User: How can a small helical protein hold on to a mostly helical surface where greasy and aromatic side chains lie among charged ones? The target is a DUF4238 domain-containing protein from Streptomycetaceae, and the binder has 67 residues.

Target: MKAAQISRQHLVSQVLLKQFTTAGQDGSGRQLRPVDVRNPERRNKLASTRTCGWADTFVAFDSASAENLWSSVERRAPAAFEAVHAGTPFADPLHVEALRDLVVLHYVRSHRYRSVYTNAFETVSVKLRGQLVEQYPEQLRREALRQTRLHLAGSGPLGAFAERLIEQSEVTQEFENGKLFRTSIEGMFNKVRAAAAKWSLEVLTPESGQFLVGDNPAVSVRTDVRPFSYNMAFGDAHSIVLPISPRHLLALGRVNLVGTIPRTTVNDLNTVQIRAADHYVYMHPRSTRLETFARDTARRWRANQAKR

Starting binder: DDDDDDDDDFDDERRRFRRKLKRATDIRDILSVLSDFLKLFMKFFPFKFFLGDDDFDIDDIFDDFFS

Structure prediction before any mutation:
Amino acid sequence: MKAAQISRQHLVSQVLLKQFTTAGQDGSGRQLRPVDVRNPERRNKLASTRTCGWADTFVAFDSASAENLWSSVERRAPAAFEAVHAGTPFADPLHVEALRDLVVLHYVRSHRYRSVYTNAFETVSVKLRGQLVEQYPEQLRREALRQTRLHLAGSGPLGAFAERLIEQSEVTQEFENGKLFRTSIEGMFNKVRAAAAKWSLEVLTPESGQFLVGDNPAVSVRTDVRPFSYNMAFGDAHSIVLPISPRHLLALGRVNLVGTIPRTTVNDLNTVQIRAADHYVYMHPRSTRLETFARDTARRWRANQAKR
Amino acid sequence: DDDDDDDDDFDDERRRFRRKLKRATDIRDILSVLSDFLKLFMKFFPFKFFLGDDDFDIDDIFDDFFS
């Protein structure tokens, strides 16, 4: 059995998803509306927070440490959300800290981080293979002779042998079993949280319309031109944005203000959520105009990606 | 602002492993050093995720490491 019987690991916190729900009748649970951005024509039933925003075995190795860290952030969110709804998020610095940490959590605990991490390891492994052949060909040949009784003459066969040695290495084993990922993501969370302590938090509200939230919900953006560019490195971003309800979005990196934004900016931010999403975006069940917007935007985005 | 302490720590460790690598003579010892370095690198790797692309280049780090 994978990762300690909890294969369903939420990347989008259930406490956050609850902000987009309608209360169920007779204890039926809270519901939200998903839209499949990979297949925008698919009709989706209303769903519970438990079935949304998760990934299979995101942390595969000894997840208890990471879960404690995530829980310490998520536990503080409900009281901070109440302050946001009351219009007083800045009255208590502990709520500001909780909201900042929530943005950092969702920025780090994400499909995007997994992809960056995986691509980096694969890149380094390829480069290591090439450097072993270039810098240590005789050492490789001697070991190949020892292990296989064959004298490998060309760079191709030496490269294949070097690849096998790297695959057997301790670091590759820790990459494959998830131990390396767990330590990496815990370290990254703490590093980003420390840097974000210097950043300002904004709470944005729409003049009209509503926010949706994707399954990669904390997105780096640059706002100096329209349409907003997104998914850059933390250090290059103007803000990290995180929708936390149909009526509120957190922006980390600007001044601490409660601000009203025009419909065009709401549309731009929802577009970022849709384009950054891996599979689903979520919205309040009664947001039918937003559902149409999400399907249309996802359809256009898929068409543009197919032309590439 | 002062130099980033994370960058200084990584550079110190990179130089330490580079010295260990220069002393290694067989491929098994070389791979052991490289495996340990790569584990450390992946702990500090978030530079591309955390810093901008202009501030971090995996190729440059590895080229320097083997030079």
């Amino acid at each position: 059995m994978k990762a300690a019987q909890i294969s369903r690991q939420h990347l989008v916190s259930q406490v956050l998803l609850k902000q987009f729900t309608t209360a169920g009748q007779d204890g039926s649970g809270r519901q939200l509306r998903p839209v499949d951005v990979r297949n925008p024509e698919r009709r989706n039933k209303l769903a519970s927070t438990r079935t949304c925003g998760w990934a299979d075995t995101f942390v595969a190795f000894d997840s208890a440490s990471a879960e404690n860290l995530w829980s310490s952030v998520e536990r503080r969110a409900p009281a901070a959300f109440e302050a946001v709804h009351a219009g007083t998020p800045f009255a208590d610095p502990l709520h500001v800290e909780a909201l900042r940490d929530l943005v950092v959590l969702h920025y780090v605990r994400s499909h995007r981080y997994r992809s960056v991490y995986t691509n980096a390891f694969e890149t380094v492994s390829v480069k290591l293979r090439g450097q072993l052949v270039e810098q240590y060909p005789e050492q490789l040949r001697r070991e190949a002779l020892r292990q296989t009784r064959l004298h490998l003459a060309g760079s191709g066969p030496l490269g294949a042998f070097a690849e096998r040695l790297i695959e057997q290495s301790e670091v590759t084993q820790e990459f494959e079993n998830g131990k390396l990922f767990r330590t990496s993501i815990e370290g990254m969370f703490n590093k980003v949280r420390a840097a974000a302590a210097k950043w300002s938090l904004e709470v944005l509200t729409p003049e009209s319309g509503q926010f949706l939230v994707g399954d990669n919900p904390a997105v780096s953006v640059r706002t100096d031109v329209r349409p907003f560019s997104y998914n850059m490195a933390f250090g290059d971003a103007h803000s990290i944005v995180l929708p936390i309800s149909p009526r509120h979005l957190l922006a980390l990196g600007r001044v601490n203000l409660v601000g009203t934004i025009p419909r065009t900016t709401v549309n731009d931010l929802n577009t970022v959520q849709i384009r950054a999403a891996d599979h689903y975006v979520y919205m309040h069940p009664r947001s039918t105009r937003l559902e149409t917007f999400a399907r249309d935007t996802a359809r256009r985005w898929r068409a543009n990606q197919a032309k590439r | 602002d002062d130099d980033d302490d994370d960058d200084d720590d990584f550079d110190d460790e990179r130089r330490r492993f580079r010295r260990k690598l220069k002393r290694a003579t067989d491929i098994r010892d070389i791979l052991s050093v490289l495996s340990d370095f790569l584990k450390l690198f992946m702990k500090f790797f978030p530079f591309k995720f955390f810093l901008g692309d202009d501030d971090f280049d995996i190729d440059d780090i590895f080229d320097d490491f083997f030079s």

Expert: It has to bury nonpolar surface while leaving charges either paired or exposed to water. The starting design does this mainly with its second helix, helped by its third. All structures and outcomes here are computed predictions, with no binding measurements behind them.

User: What does L31M/F49K do to the binder?

Expert: Binder Leu31 rests on target Leu165, while Phe49 sits among the target's Tyr107, Arg112, Tyr113, Val116 and Met188. The pair outperforms the start in silico and becomes the best design so far. Met31 reaches target Leu132 and Ile166 as well as Leu165. Lys49 only grazes the surface, but binder Phe50 takes over much of the vacated site, which may explain why losing a ring is affordable.

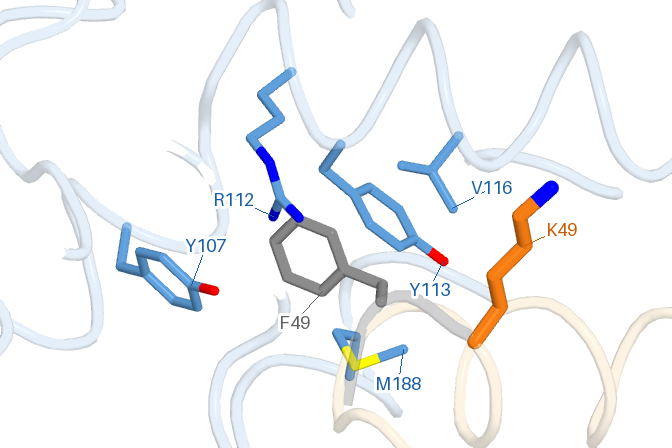
F49K beside target Tyr107, Arg112, Tyr113 and Val116, with the old side chain gray, the new one orange and target residues blue. Here and below, any dashes link polar atoms that lie close in one sampled model; the description keeps to bonds found in a majority of the models.

User: Building on that, what about K49Y/F66Q?

Expert: Lys49 skims target Val116 and Ala233, and Phe66 lies against Gln131, Gln135 and Tyr136. In silico, this version underperforms the best design so far and is dropped. Tyr49 forms a backbone hydrogen bond with target Arg112, but Gln66 makes little contact. Losing the ring's broad surface is a plausible cost.

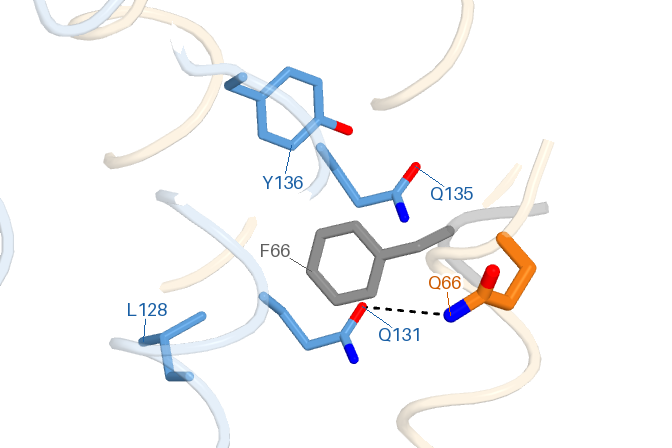
F66Q near target Gln131, Gln135 and Tyr136.

User: And K39R/P46Y?

Expert: Lys39 forms salt bridges with target Glu170 and Glu174 and touches Val171, while Pro46 meets Tyr117. The predicted result is a tie, so neither mutation is kept. Arg39 preserves both bridges, and Tyr46 merely brushes target Ala120, so its ring seems to add little.

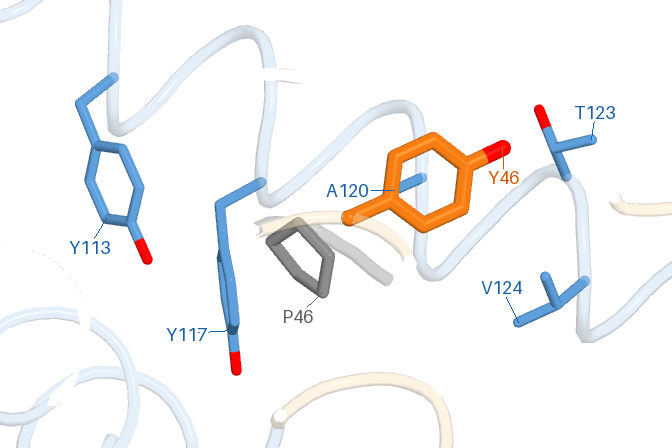
P46Y near target Tyr113, Tyr117 and Ala120.

User: How does I30V/M31S fare?

Expert: Ile30 contacts target Tyr136 and Gln139, and Met31 covers Leu132, Leu165 and Ile166. The variant draws level in silico and is not adopted. Val30 keeps Tyr136, while Ser31 scarcely reaches Leu165. The contacts do not explain why that loss is tolerated, but it argues against giving Met31 sole credit for the first round.

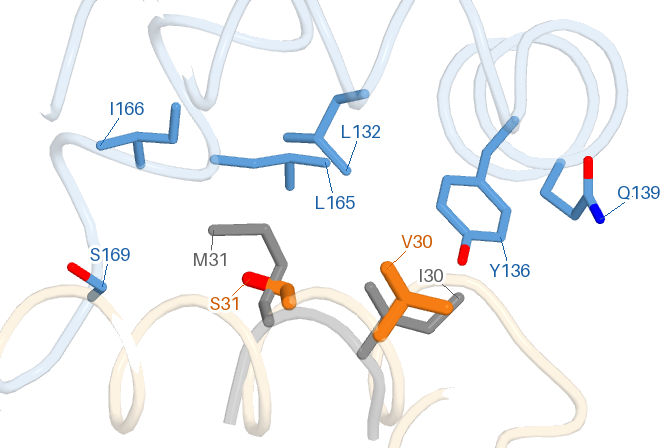
I30V/M31S with target Leu132, Tyr136, Leu165 and Ile166.

User: What happens with D6F/F50Y?

Expert: Asp6 pairs with target Lys191. Phe50 nestles among Tyr107, Arg112, Tyr113, Met188 and Val192, with a backbone hydrogen bond to Phe234. Predicted performance is essentially unchanged, and the best design so far stays. Phe6 gives up the salt bridge, while Tyr50 keeps the Phe234 bond and adds hydrogen bonds with target Ser110 and Tyr107. The site appears to accept either ring, though a gain and a loss could be cancelling.

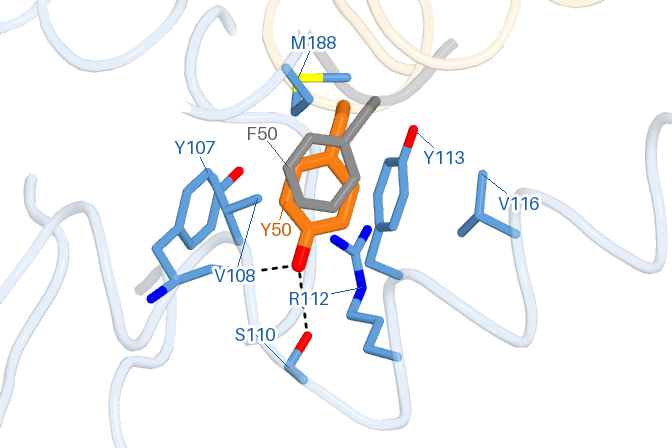
F50Y among target Tyr107, Ser110, Arg112 and Tyr113.

User: What about I27E/M31S?

Expert: Ile27 leans on target Gln139, Leu140 and Glu143, and Met31 occupies its nonpolar patch around Leu165. This combination underperforms in silico and is set aside. Glu27 finds no stable partner, and Ser31 makes only glancing contacts. Since M31S was tolerated with a different partner, suspicion falls on placing an acid near target Glu143, or on removing two neighbouring hydrophobic groups at once.

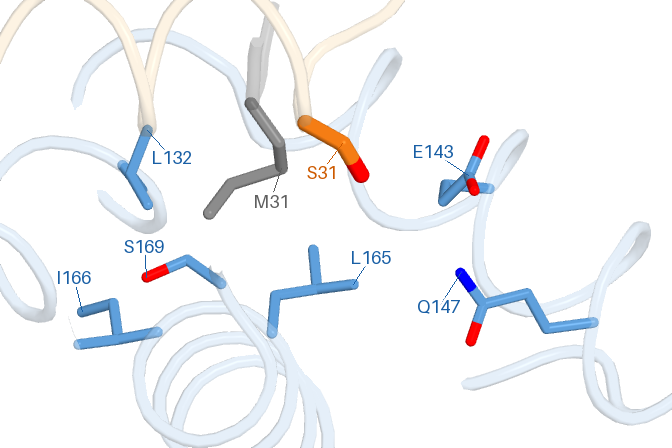
M31S near target Leu132, Glu143 and Leu165.

User: On the third helix, what does D59E/F62D do?

Expert: Asp59 bridges to target Lys127, and Phe62 spans Val124, Lys127 and Leu128. The mutant underperforms the best design so far in silico, so it is discarded. Asp62 takes over the salt bridge and touches target Gln131, while Glu59 hardly meets Lys127. Relocating a charge pair probably cannot repay uncovering Val124 and Leu128.

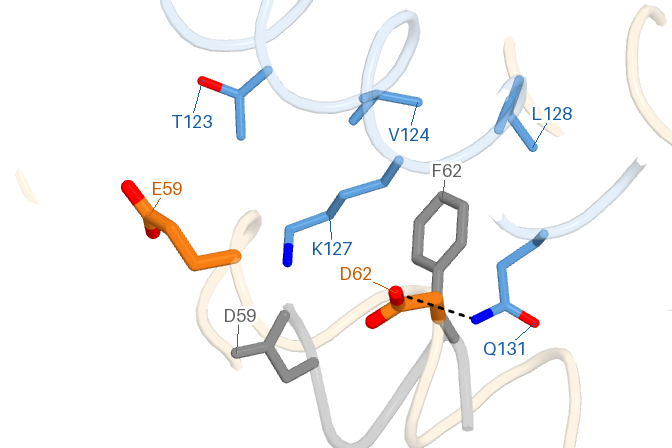
D59E/F62D around target Val124, Lys127 and Leu128.

User: And L34F/K39P?

Expert: Leu34 sits against target Leu128 and Leu132, and Lys39 engages Glu170 and Glu174. In silico the pair underperforms, and it is not kept. Phe34 trades Leu132 for Val171. Pro39 touches Val171 but loses both salt bridges, and proline lacks the backbone NH that a helix needs, making it the likelier liability.

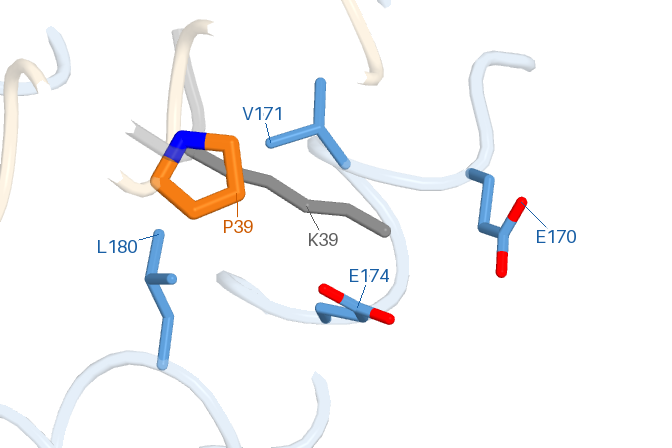
K39P beside target Glu170, Val171 and Glu174.

User: What comes of K39R/L51M?

Expert: Lys39 still holds those two glutamates. Leu51 touches target Phe234 and bonds backbone to backbone with Gly235. Together the mutations outperform the best design so far in silico, and both carry forward. Arg39 keeps the bridges and Met51 keeps leucine's partners, so the contacts leave the gain largely unexplained, although binder Arg28 regains a bridge to target Glu143. The earlier tie involving K39R hints at L51M without isolating it.

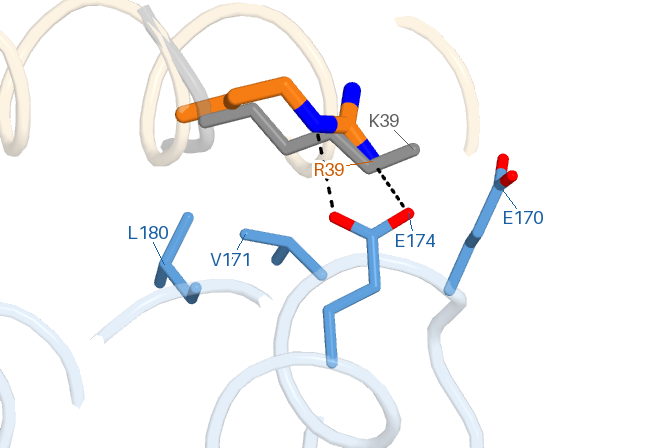
K39R with target Glu170, Val171 and Glu174.

User: From there, what about S35N/P46M?

Expert: Ser35 hydrogen-bonds to the backbone of target Val171, and Pro46 contacts Tyr117 and Ala120. The resulting design outperforms its parent in silico and becomes the best design so far. Asn35 bonds to the backbones of both Glu170 and Val171, although Arg39 loses its Glu170 bridge. Met46 stretches across target Tyr113, Val116 and Tyr117. Both may help, and because Tyr46 gave only a tie in its pair, flexible nonpolar reach may matter more than simply removing proline.

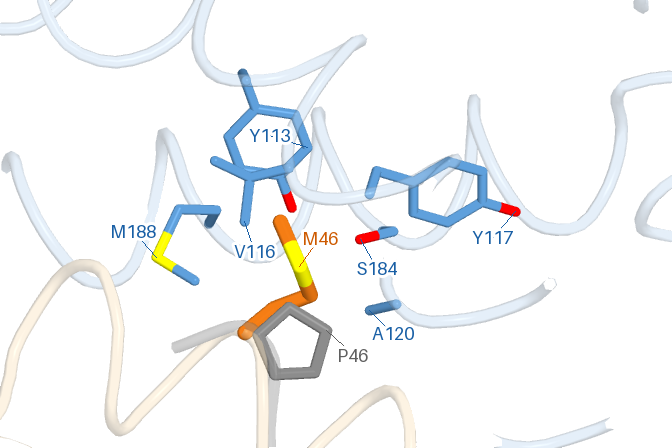
P46M against target Tyr113, Val116 and Tyr117.

User: How does N35H/R39Y compare?

Expert: Asn35 makes those backbone bonds, while Arg39 touches target Val171 and pairs with Glu174. This variant underperforms in silico, leaving the best design so far in place. His35 contacts target Ser169 and Val171 without the hydrogen bonds. Tyr39 reaches Leu180 but replaces the salt bridge with a neutral hydrogen bond. This acidic stretch likely prefers well-placed donors and positive charge to aromatic bulk.

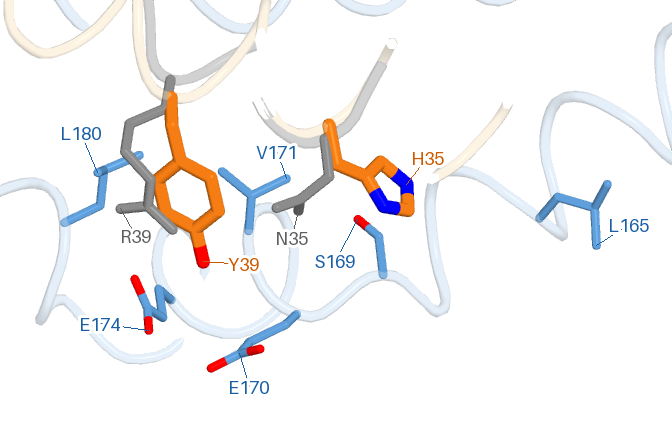
N35H/R39Y near target Ser169, Glu170, Val171 and Glu174.

User: What about I58V/F66L?

Expert: Ile58 meets target Ala120 and Thr123, and Phe66 now rests on Gln131. The smaller pair underperforms in silico and is dropped. Val58 actually adds target Val124 and Lys127, and Leu66 keeps Gln131, so their contacts offer no clear explanation. Reduced buried surface is one possibility.

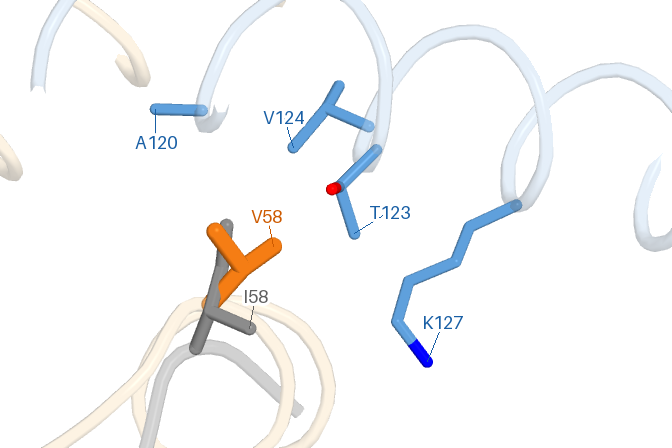
I58V by target Ala120, Thr123, Val124 and Lys127.

User: And L34Q/K48R?

Expert: Leu34 lies against target Leu128 and Leu132, whereas Lys48 only brushes Ala233. Against the best design so far, the pair underperforms in silico and is not adopted. Arg48 stays peripheral. Gln34 keeps both leucines and hydrogen-bonds to target Gln131 and the Leu128 backbone, but binder Asn35 loses its backbone bonds. Burying an amide among leucines probably costs more than its new bonds return.

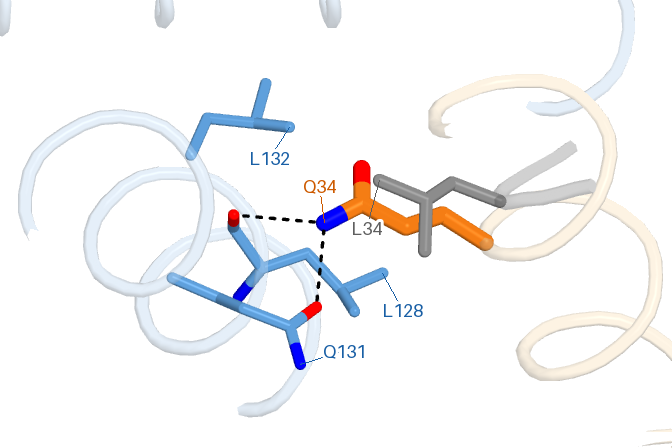
L34Q among target Leu128, Gln131 and Leu132.

User: What does D6N/I30L do?

Expert: Asp6 forms its salt bridge with target Lys191, and Ile30 touches Tyr136. The design underperforms in silico, and neither mutation is kept. Asn6 retains a hydrogen bond to Lys191. Leu30 gains target Leu132, while binder Met31 loses Leu132 and Ile166, suggesting crowding. Neither loss is a sure cause, since earlier variants gave up the bridge or Met31's contacts and still tied.

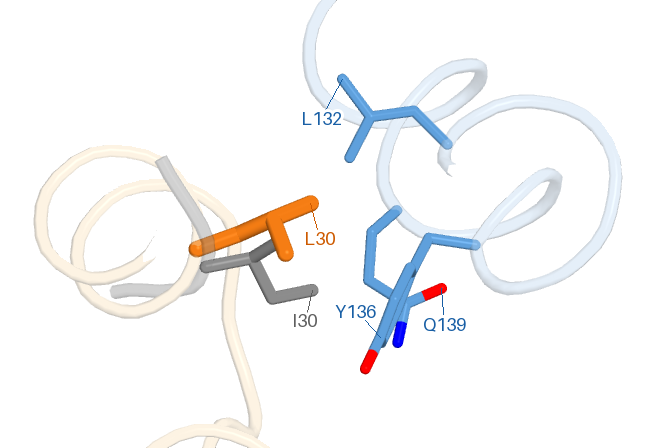
I30L near target Leu132, Tyr136 and Gln139.

User: Which design comes out best overall?

Expert: The one carrying L31M/S35N/K39R/P46M/F49K/L51M. It outperforms the start in silico by a wide margin, and its interface is predicted with confidence.

Final binder: DDDDDDDDDFDDERRRFRRKLKRATDIRDIMSVLNDFLRLFMKFFMFKKFMGDDDFDIDDIFDDFFS

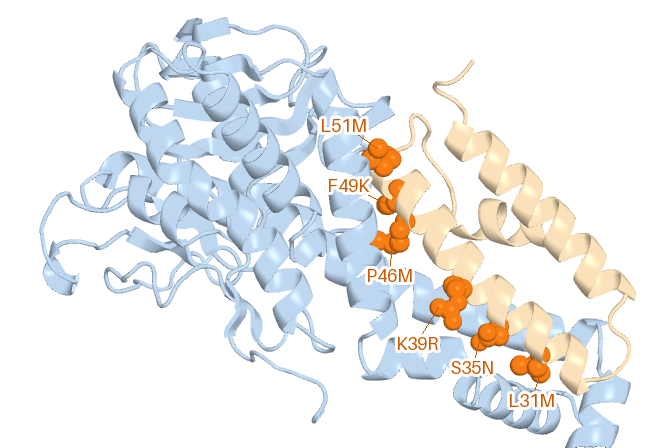
The whole final complex, with the target pale blue, the binder pale orange and side chains that differ from the start as orange spheres.

User: So what does this target want from a binder?

Expert: The predictions favor a long hydrophobic face, though paired mutations leave individual credit uncertain. Binder Leu34, Phe37, Leu38, Phe41 and Phe62 cover the area around target Val124 and Leu128. Met42, Phe45 and a flexible Met46 continue from target Phe121 to Tyr113. An aromatic ring at binder position 50 fills the site by target Tyr107, so position 49 needs none, and Met51 lies against Met188 and Val192. At the far end, Ile27 and Phe66 seem worth keeping, while position 31 is more forgiving.

Polar groups are favored where they have specific partners: binder Asn35 for the backbone of target Glu170 and Val171, arginine or lysine at 39 for Glu174, and Asp59 for Lys127. The predictions argue against acids at binder positions 27 and 62, glutamine at 34 or 66, proline at 39, and aromatic rings replacing the polar pair at 35 and 39.